A tyrosine flanked by two phenylalanines marks the helical face of the target, a YfcL family protein from Colwelliaceae. The binder is a 65-residue miniprotein with two helices.

Target sequence: MLLENVNTLEQLSQYFDSIVELENDDLLFASSYLRGFIEVAAVDFGDDEQPLSERLAQKVSEQLQIARSELNPNDQQIVSHFWQTLQPAFA

Starting binder: NPPTLPQVQTALRMAARRLATLLRDHAQAKRGDPELAAKLQREIEETERAIAMYFAMIKELKRRQ

Backbone model:
């Protein structure tokens, strides 16, 4: 599944499921960690078919910044890099 | 006392963090430690069930607001 085809929360969930199949250690960690933030934040923005939005991305970024001390520096970089690659889908 | 929405949201995030660690460790264990991989697979399934439960609770708590 290509990120360029991801427009809704449900499609993003399918995209994350495809990452699990790749068995890449860093992607597995980053995607599951971010999925928790996205799913919590998204409850206020609609259902699973909601379009991904800049407002949702901003909320996720704010919550990630608040929680950054949960992760060691290496894991912070892994998560931050992956989050940066996802954000075009939230436009 | 029943859990509050913030408490359940925190629990979901912590379970998602745990799942992230488990998935990474499981991928590594599959390469050479099948007994550890089997143990981690069970922990993954338990954590996935917890996440599903917390998400259902969040939806219900939001509905009651």
């Amino acid at each position: 599944m290509l990120l360029e085809n991801v427009n809704t929360l449900e499609q993003l969930s399918q995209y994350f499921d495809s990452i699990v199949e790749l068995e890449n250690d860093d992607l597995l960690f980053a995607s599951s960690y971010l999925r928790g933030f996205i799913e919590v934040a998204a409850v206020d923005f609609g259902d699973d078919e909601q379009p991904l939005s800049e407002r949702l991305a901003q909320k996720v970024s704010e919550q990630l910044q608040i929680a950054r001390s949960e992760l060691n520096p290496n894991d912070q970089q892994i998560v931050s890099h992956f989050w940066q690659t996802l954000q075009p889908a939230f436009a | 006392n029943p859990p509050t929405l913030p408490q359940v949201q925190t629990a979901l995030r912590m379970a998602a963090r745990r799942l992230a660690t488990l998935l990474r460790d499981h991928a590594q264990a599959k390469r050479g430690d099948p007994e550890l991989a089997a143990k981690l697979q069970r922990e993954i399934e338990e954590t996935e069930r917890a996440i599903a439960m917390y998400f259902a609770m969040i939806k219900e708590l939001k509905r009651r607001q």

All structures and outcomes here are computed predictions, and none has been checked by experiment.

The binder's first helix lies across the target's Phe29, Tyr33 and Phe37, running from Val40 at one end to the acidic Glu23 and Asp25 at the other. Its second helix reaches the target's Val43. Each round mutates the working design, the best binder so far, and is judged against it.

Round 1 makes L19F, at a leucine that only grazes the target's Ser32. The predicted effect is strongly negative. No reliable bound arrangement emerges, perhaps because the rigid ring fits poorly at the edge of the interface.

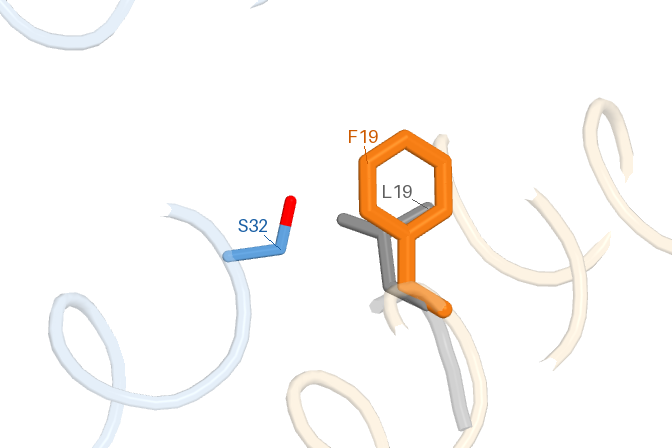
L19F beside Ser32, with the old side chain in gray, the new one in orange and target residues in blue. These views use one predicted model apiece and draw its polar contacts as dashes; a bond that most other predictions lack is treated as absent in the text.

Round 2, L19V+A20R, changes the same leucine along with an alanine nestled against the target's Phe29, Ser32 and Tyr33. Computed binding goes down, and the binder's placement is uncertain. Arginine is probably too large for that spot, though the valine may share the blame.

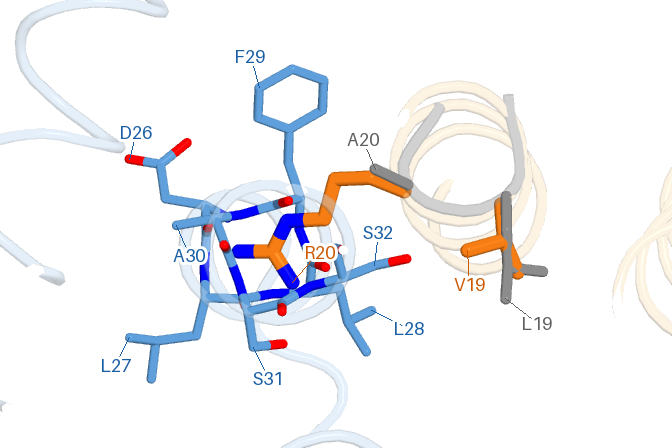
L19V+A20R overlaid on the earlier pose, near target Leu28, Phe29 and Ser32.

In round 3, R17M replaces an arginine that rests on the target's Tyr33 and Glu70 and hydrogen-bonds to the Glu70 backbone. The variant is expected to be a weaker binder. It has no well-defined pose, and methionine's inability to donate that hydrogen bond may contribute.

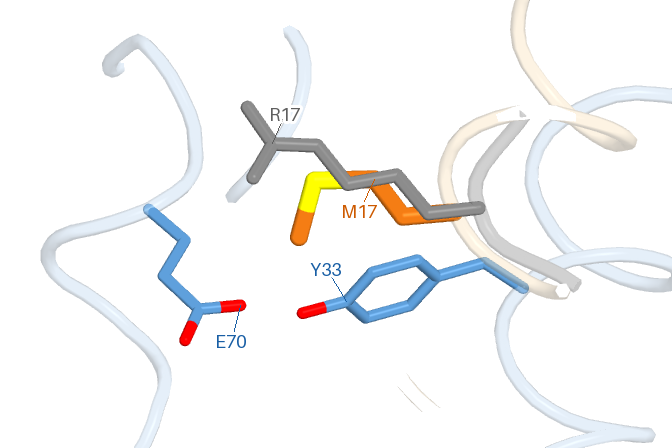
R17M with target Tyr33 and Glu70.

Round 4 tries M14K+L23Y, where the methionine brushes the target's Glu70 and the leucine sits against its Leu28. Computed binding drops sharply, leaving no dependable complex. Tyrosine may spoil a snug fit between leucines, but its effect cannot be separated from the lysine's.

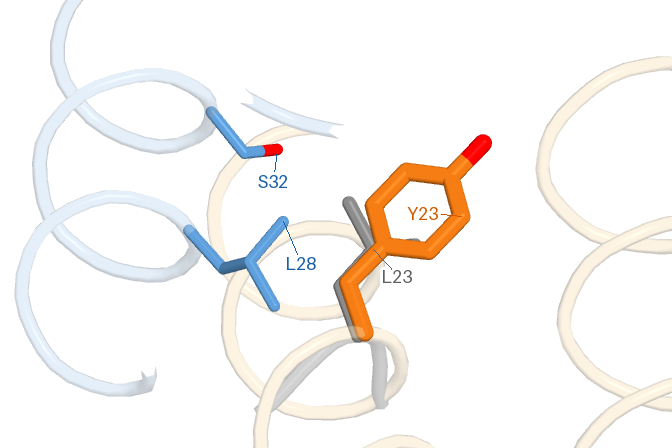
L23Y overlaid on the earlier pose, with target Leu28 and Ser32.

Round 5, R13S, shortens an arginine that lies on the target's Phe37 and forms a salt bridge with Glu70. The mutation is predicted to be harmless, but offers no gain and is not kept. Serine still touches Phe37 and hydrogen-bonds to Glu70, suggesting that the charge is dispensable.

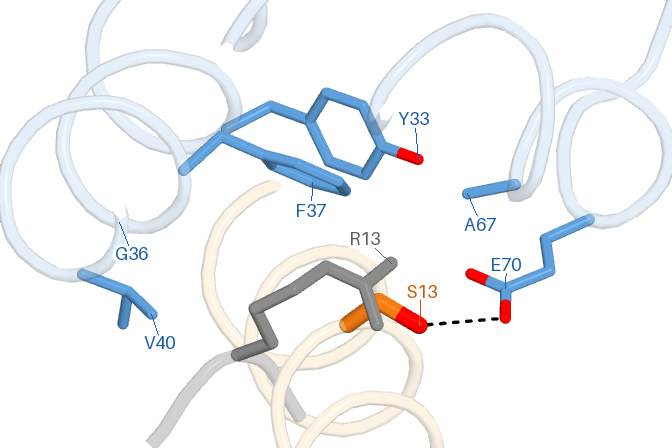
R13S among target Tyr33, Phe37, Val40 and Glu70.

Round 6 moves to the binder's second helix with L36E, at a leucine with no lasting target contact. The predicted effect is negative. The docking becomes uncertain, for reasons the contacts do not reveal.

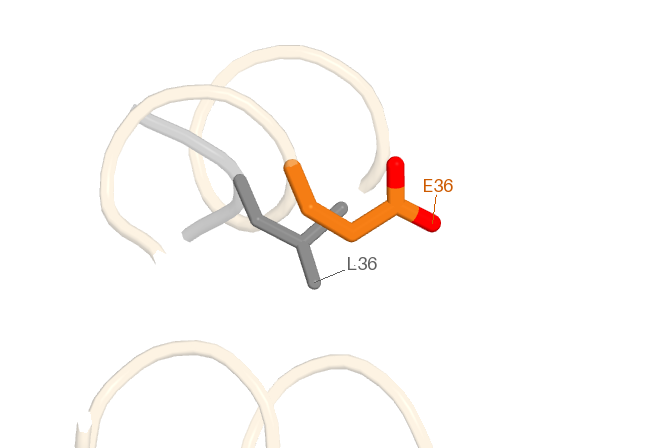
L36E, with no target residue close enough to draw.

Round 7 is R24K+A27Q. The arginine lies against the target's Asp25 and Phe29 and pairs with Asp75, while the alanine skims Asp25 and Leu28. Together the mutations are predicted to be harmful, and no clear pose results. Lysine keeps the charge but may lack the reach and flat guanidinium group that suit this site.

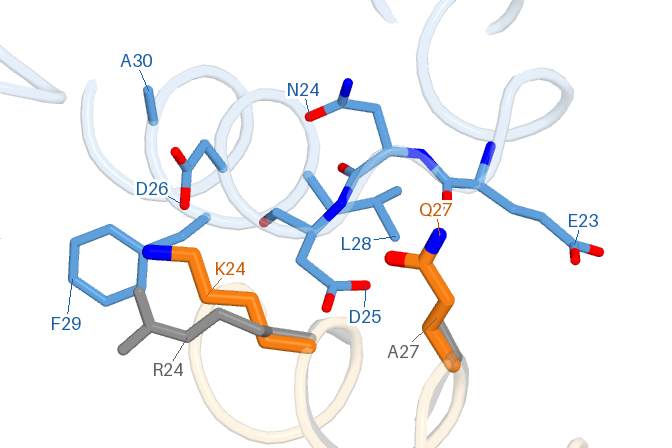
R24K+A27Q overlaid on the earlier pose, near target Asp25, Leu28 and Phe29.

In round 8, Q9H+Q28H swaps a glutamine touching the target's Val40 and another hydrogen-bonded to its Asp25. Computed binding goes down. With no trustworthy pose, the loss cannot be traced to either end of the helix.

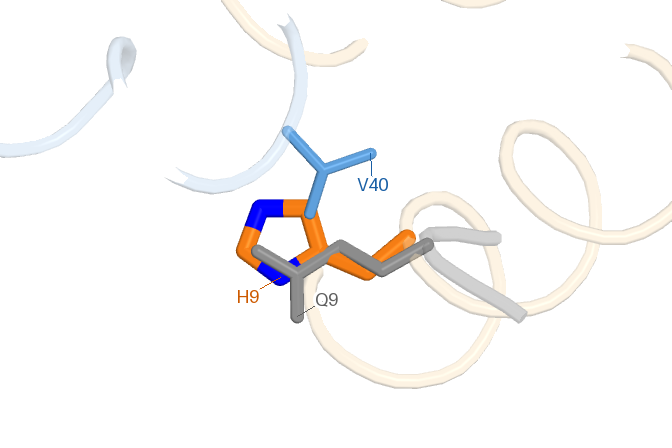
Q9H beside target Val40.

Round 9 makes L23Q, at the leucine facing the target's Leu28. This is expected to be a much weaker binder, and it finds no settled position. Since the tyrosine variant also fared badly, the spot seems to suit a medium-sized aliphatic side chain.

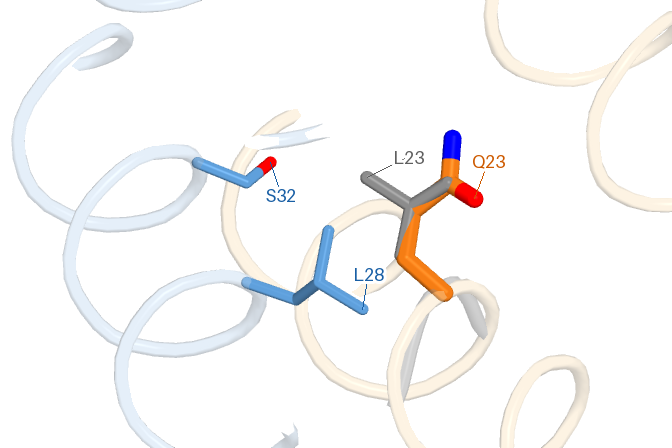
L23Q overlaid on the earlier pose, with target Leu28 and Ser32.

Round 10, Q28S, changes only the glutamine bonded to the target's Asp25. The predicted effect is negative. The complex is poorly defined, but serine is plausibly too short to reach the carboxylate.

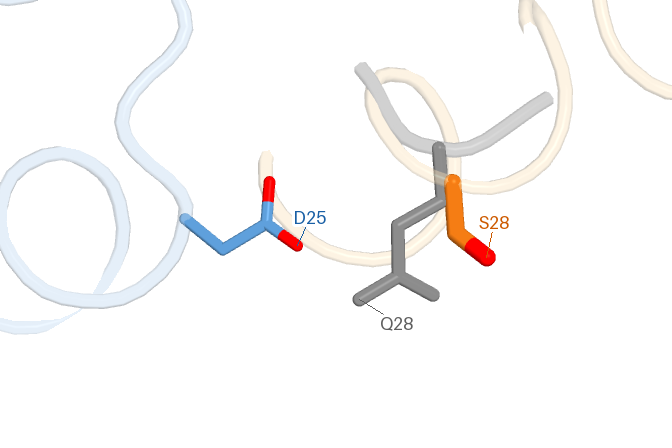
Q28S beside target Asp25.

In round 11, T10V exchanges a hydroxyl for a methyl on a residue that makes no persistent contact with the target. The mutation is predicted to be harmful. The pose is unreliable, and the contacts offer no explanation.

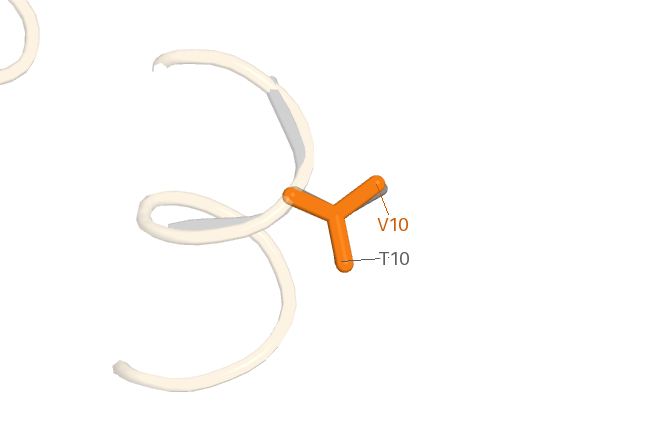
T10V overlaid on the earlier pose, with no target residue near enough to show.

Round 12 tries R17I, at the arginine lying on the target's Tyr33 and Glu70. Computed binding falls, with no convincing placement. As with methionine, a nonpolar chain alone apparently cannot replace what arginine provides.

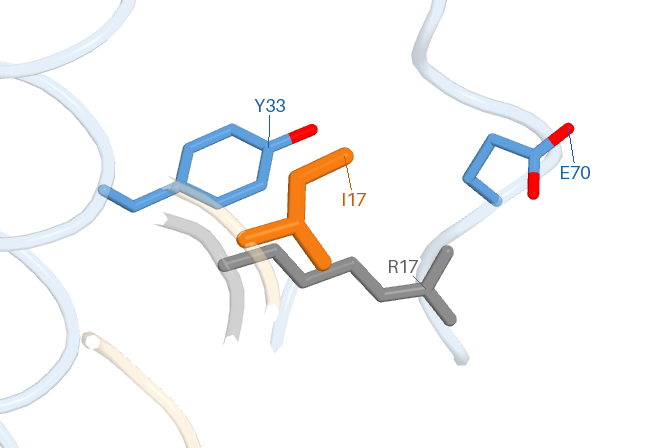
R17I with target Tyr33 and Glu70.

Round 13 makes L12Y in the still unchanged starting binder, at a leucine resting on the target's Val40. The predicted effect is strongly positive, and this becomes the working design. Tyrosine spreads over the target's Gly36, Glu39 and Val40, while binder Phe55 gains contact with Val43. The ring probably helps by covering the helix surface that glycine leaves open.

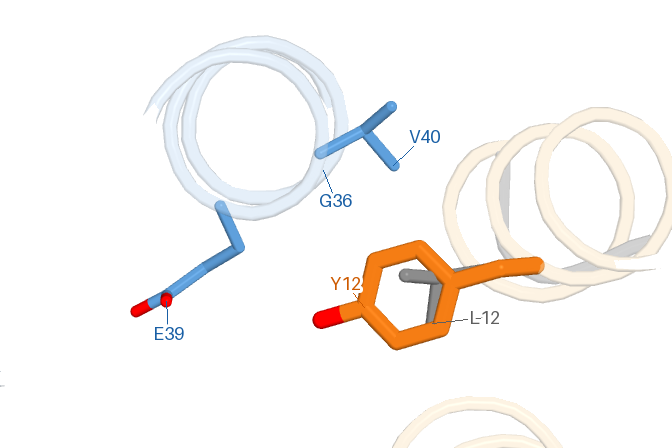
L12Y with target Gly36, Glu39 and Val40.

Round 14 adds A16Y, where the alanine only lightly meets the target's Ser32 and Gly36. Computed binding goes up substantially, and the mutation is carried forward. Tyr16 lies on the target's Arg35 and Gly36, and binder Arg13 also reaches Gly36 as Tyr12 loses it. A broad ring likely fills space over the glycine that alanine could not.

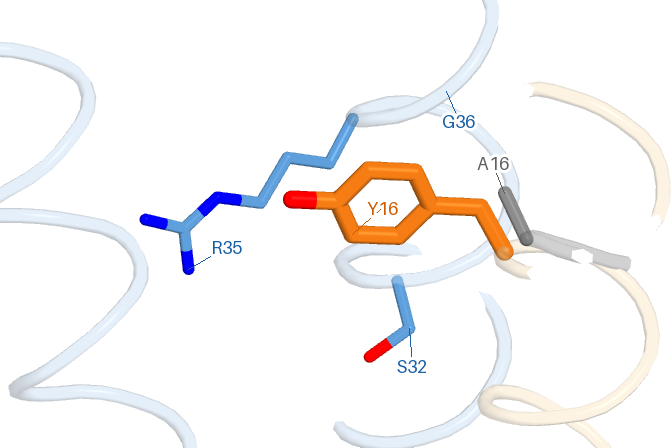
A16Y with target Ser32, Arg35 and Gly36.

Round 15 is A27H+L36E. The alanine sits just within reach of the target's Glu23, Asp25 and Leu28, and the leucine has no stable partner there. The predicted effect is neutral, so neither is kept. Histidine hydrogen-bonds to Asp25 and the Glu23 backbone and leans on Leu28, while the glutamate stays off the interface. Either histidine offsets the earlier cost of L36E, or this working design tolerates it better.

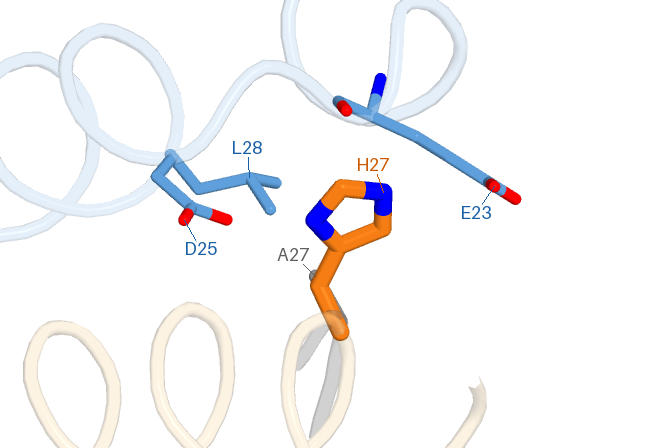
A27H with target Glu23, Asp25 and Leu28.

Round 16 changes that same lightly engaged alanine alone, with A27Q. Computed binding is essentially unchanged, and alanine stays. Glutamine settles against the target's Glu23, Asp25 and Leu28, but these rim contacts may only repay the cost of ordering a flexible side chain.

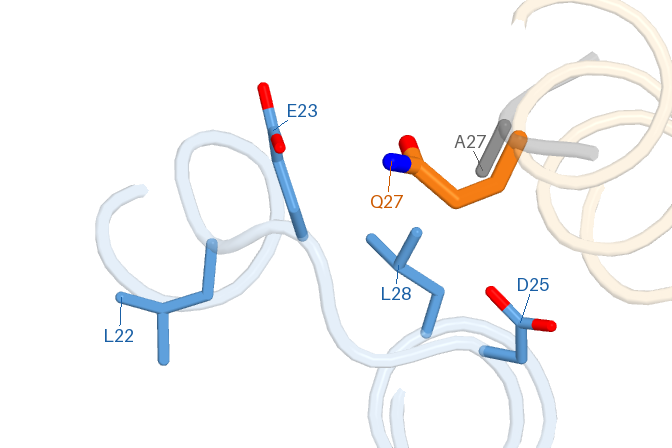
A27Q with target Leu22, Glu23, Asp25 and Leu28.

Round 17 combines Y12L+R17F. The tyrosine now leans on the target's Glu39, and the arginine lies on Tyr33 and forms a salt bridge with Glu70. The pair is predicted to be helpful, and both enter the working design. Leucine returns to Val40, while phenylalanine sits among the target's Phe29, Tyr33, Glu70 and Leu71. Binder Gln9 also gains a hydrogen bond to the Val40 backbone, and Phe55 meets Glu39. Aromatic packing may supply what methionine and isoleucine could not, and Tyr16 may have made Tyr12 redundant. However, neither mutation is isolated here, and those earlier substitutions were made without Tyr16.

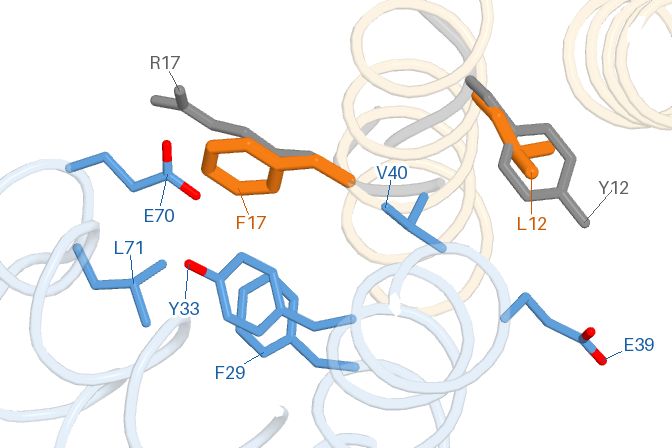
Y12L+R17F with target Phe29, Tyr33, Glu39, Val40, Glu70 and Leu71.

Round 18, Q9L+A20G, alters the glutamine bonded to the target's Val40 backbone and the alanine tucked against Phe29, Ser32 and Tyr33. Predicted binding holds about level, and the pair is set aside. Leucine touches Val40 and Val43, and glycine makes a backbone hydrogen bond to Ser32, but binder Leu12 and Ile58 lose their valine contacts. The gains and losses seem to cancel.

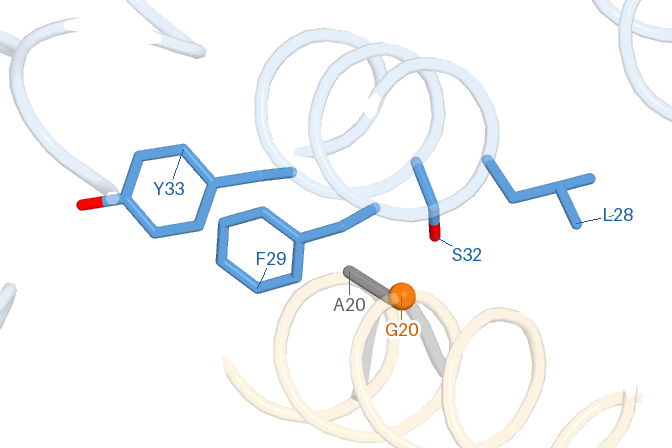
A20G with target Leu28, Phe29, Ser32 and Tyr33.

Round 19 makes L12H, at the restored leucine on the target's Val40. The variant is expected to be a weaker binder and is dropped. Histidine touches Val40 and hydrogen-bonds to Glu39, yet binder Gln9 and Lys62 lose their hydrogen bonds to the target backbone. Unlike tyrosine in round 13, it covers no open surface at Gly36, so partly burying its polar ring may cost more than it returns.

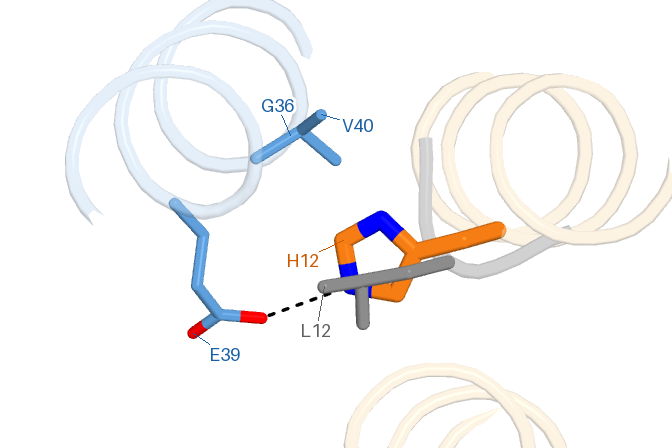
L12H with target Gly36, Glu39 and Val40.

The best design overall comes from round 17 and differs from the start by A16Y+R17F. It is predicted to bind far better than the starting binder, with a confidently modelled interface.

Final sequence: NPPTLPQVQTALRMAYFRLATLLRDHAQAKRGDPELAAKLQREIEETERAIAMYFAMIKELKRRQ

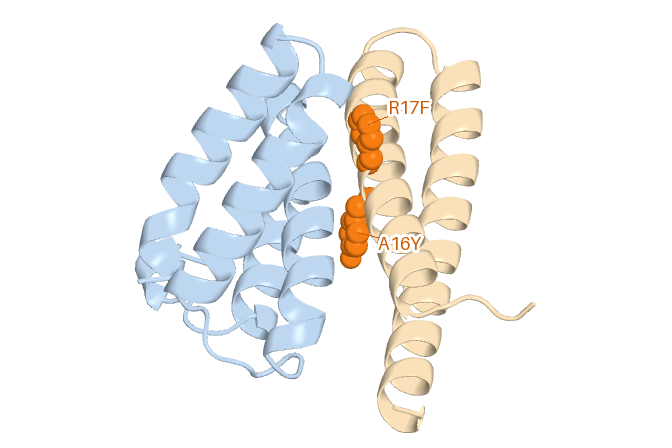
The final complex, with the target in pale blue, the binder in pale orange and the side chains changed by A16Y+R17F as orange spheres.

Against this target, the predictions favor aromatic side chains in the middle of the binder's first helix: tyrosine at 16 over the target's Arg35 and Gly36, and probably phenylalanine at 17 against Phe29, Tyr33 and Leu71. Around them, they favor a small residue at 20, leucine at 23 against Leu28 and, once both rings are present, leucine at 12 against Val40. At the target's acidic end, they support keeping binder Gln28 for Asp25 and probably Arg24 for Asp75, with Lys30 and Arg31 adding salt bridges. At the other end, binder Gln9 holds the Val40 backbone while Ile58 and Lys62 cover Val43.

The predictions disfavor glutamine at binder position 23, phenylalanine at 19, histidine at 12, serine at 28, and methionine or isoleucine at 17. Extra contacts from position 27 bring no computed gain, and even positions off the interface, such as 10 and 36, cannot be assumed free to change.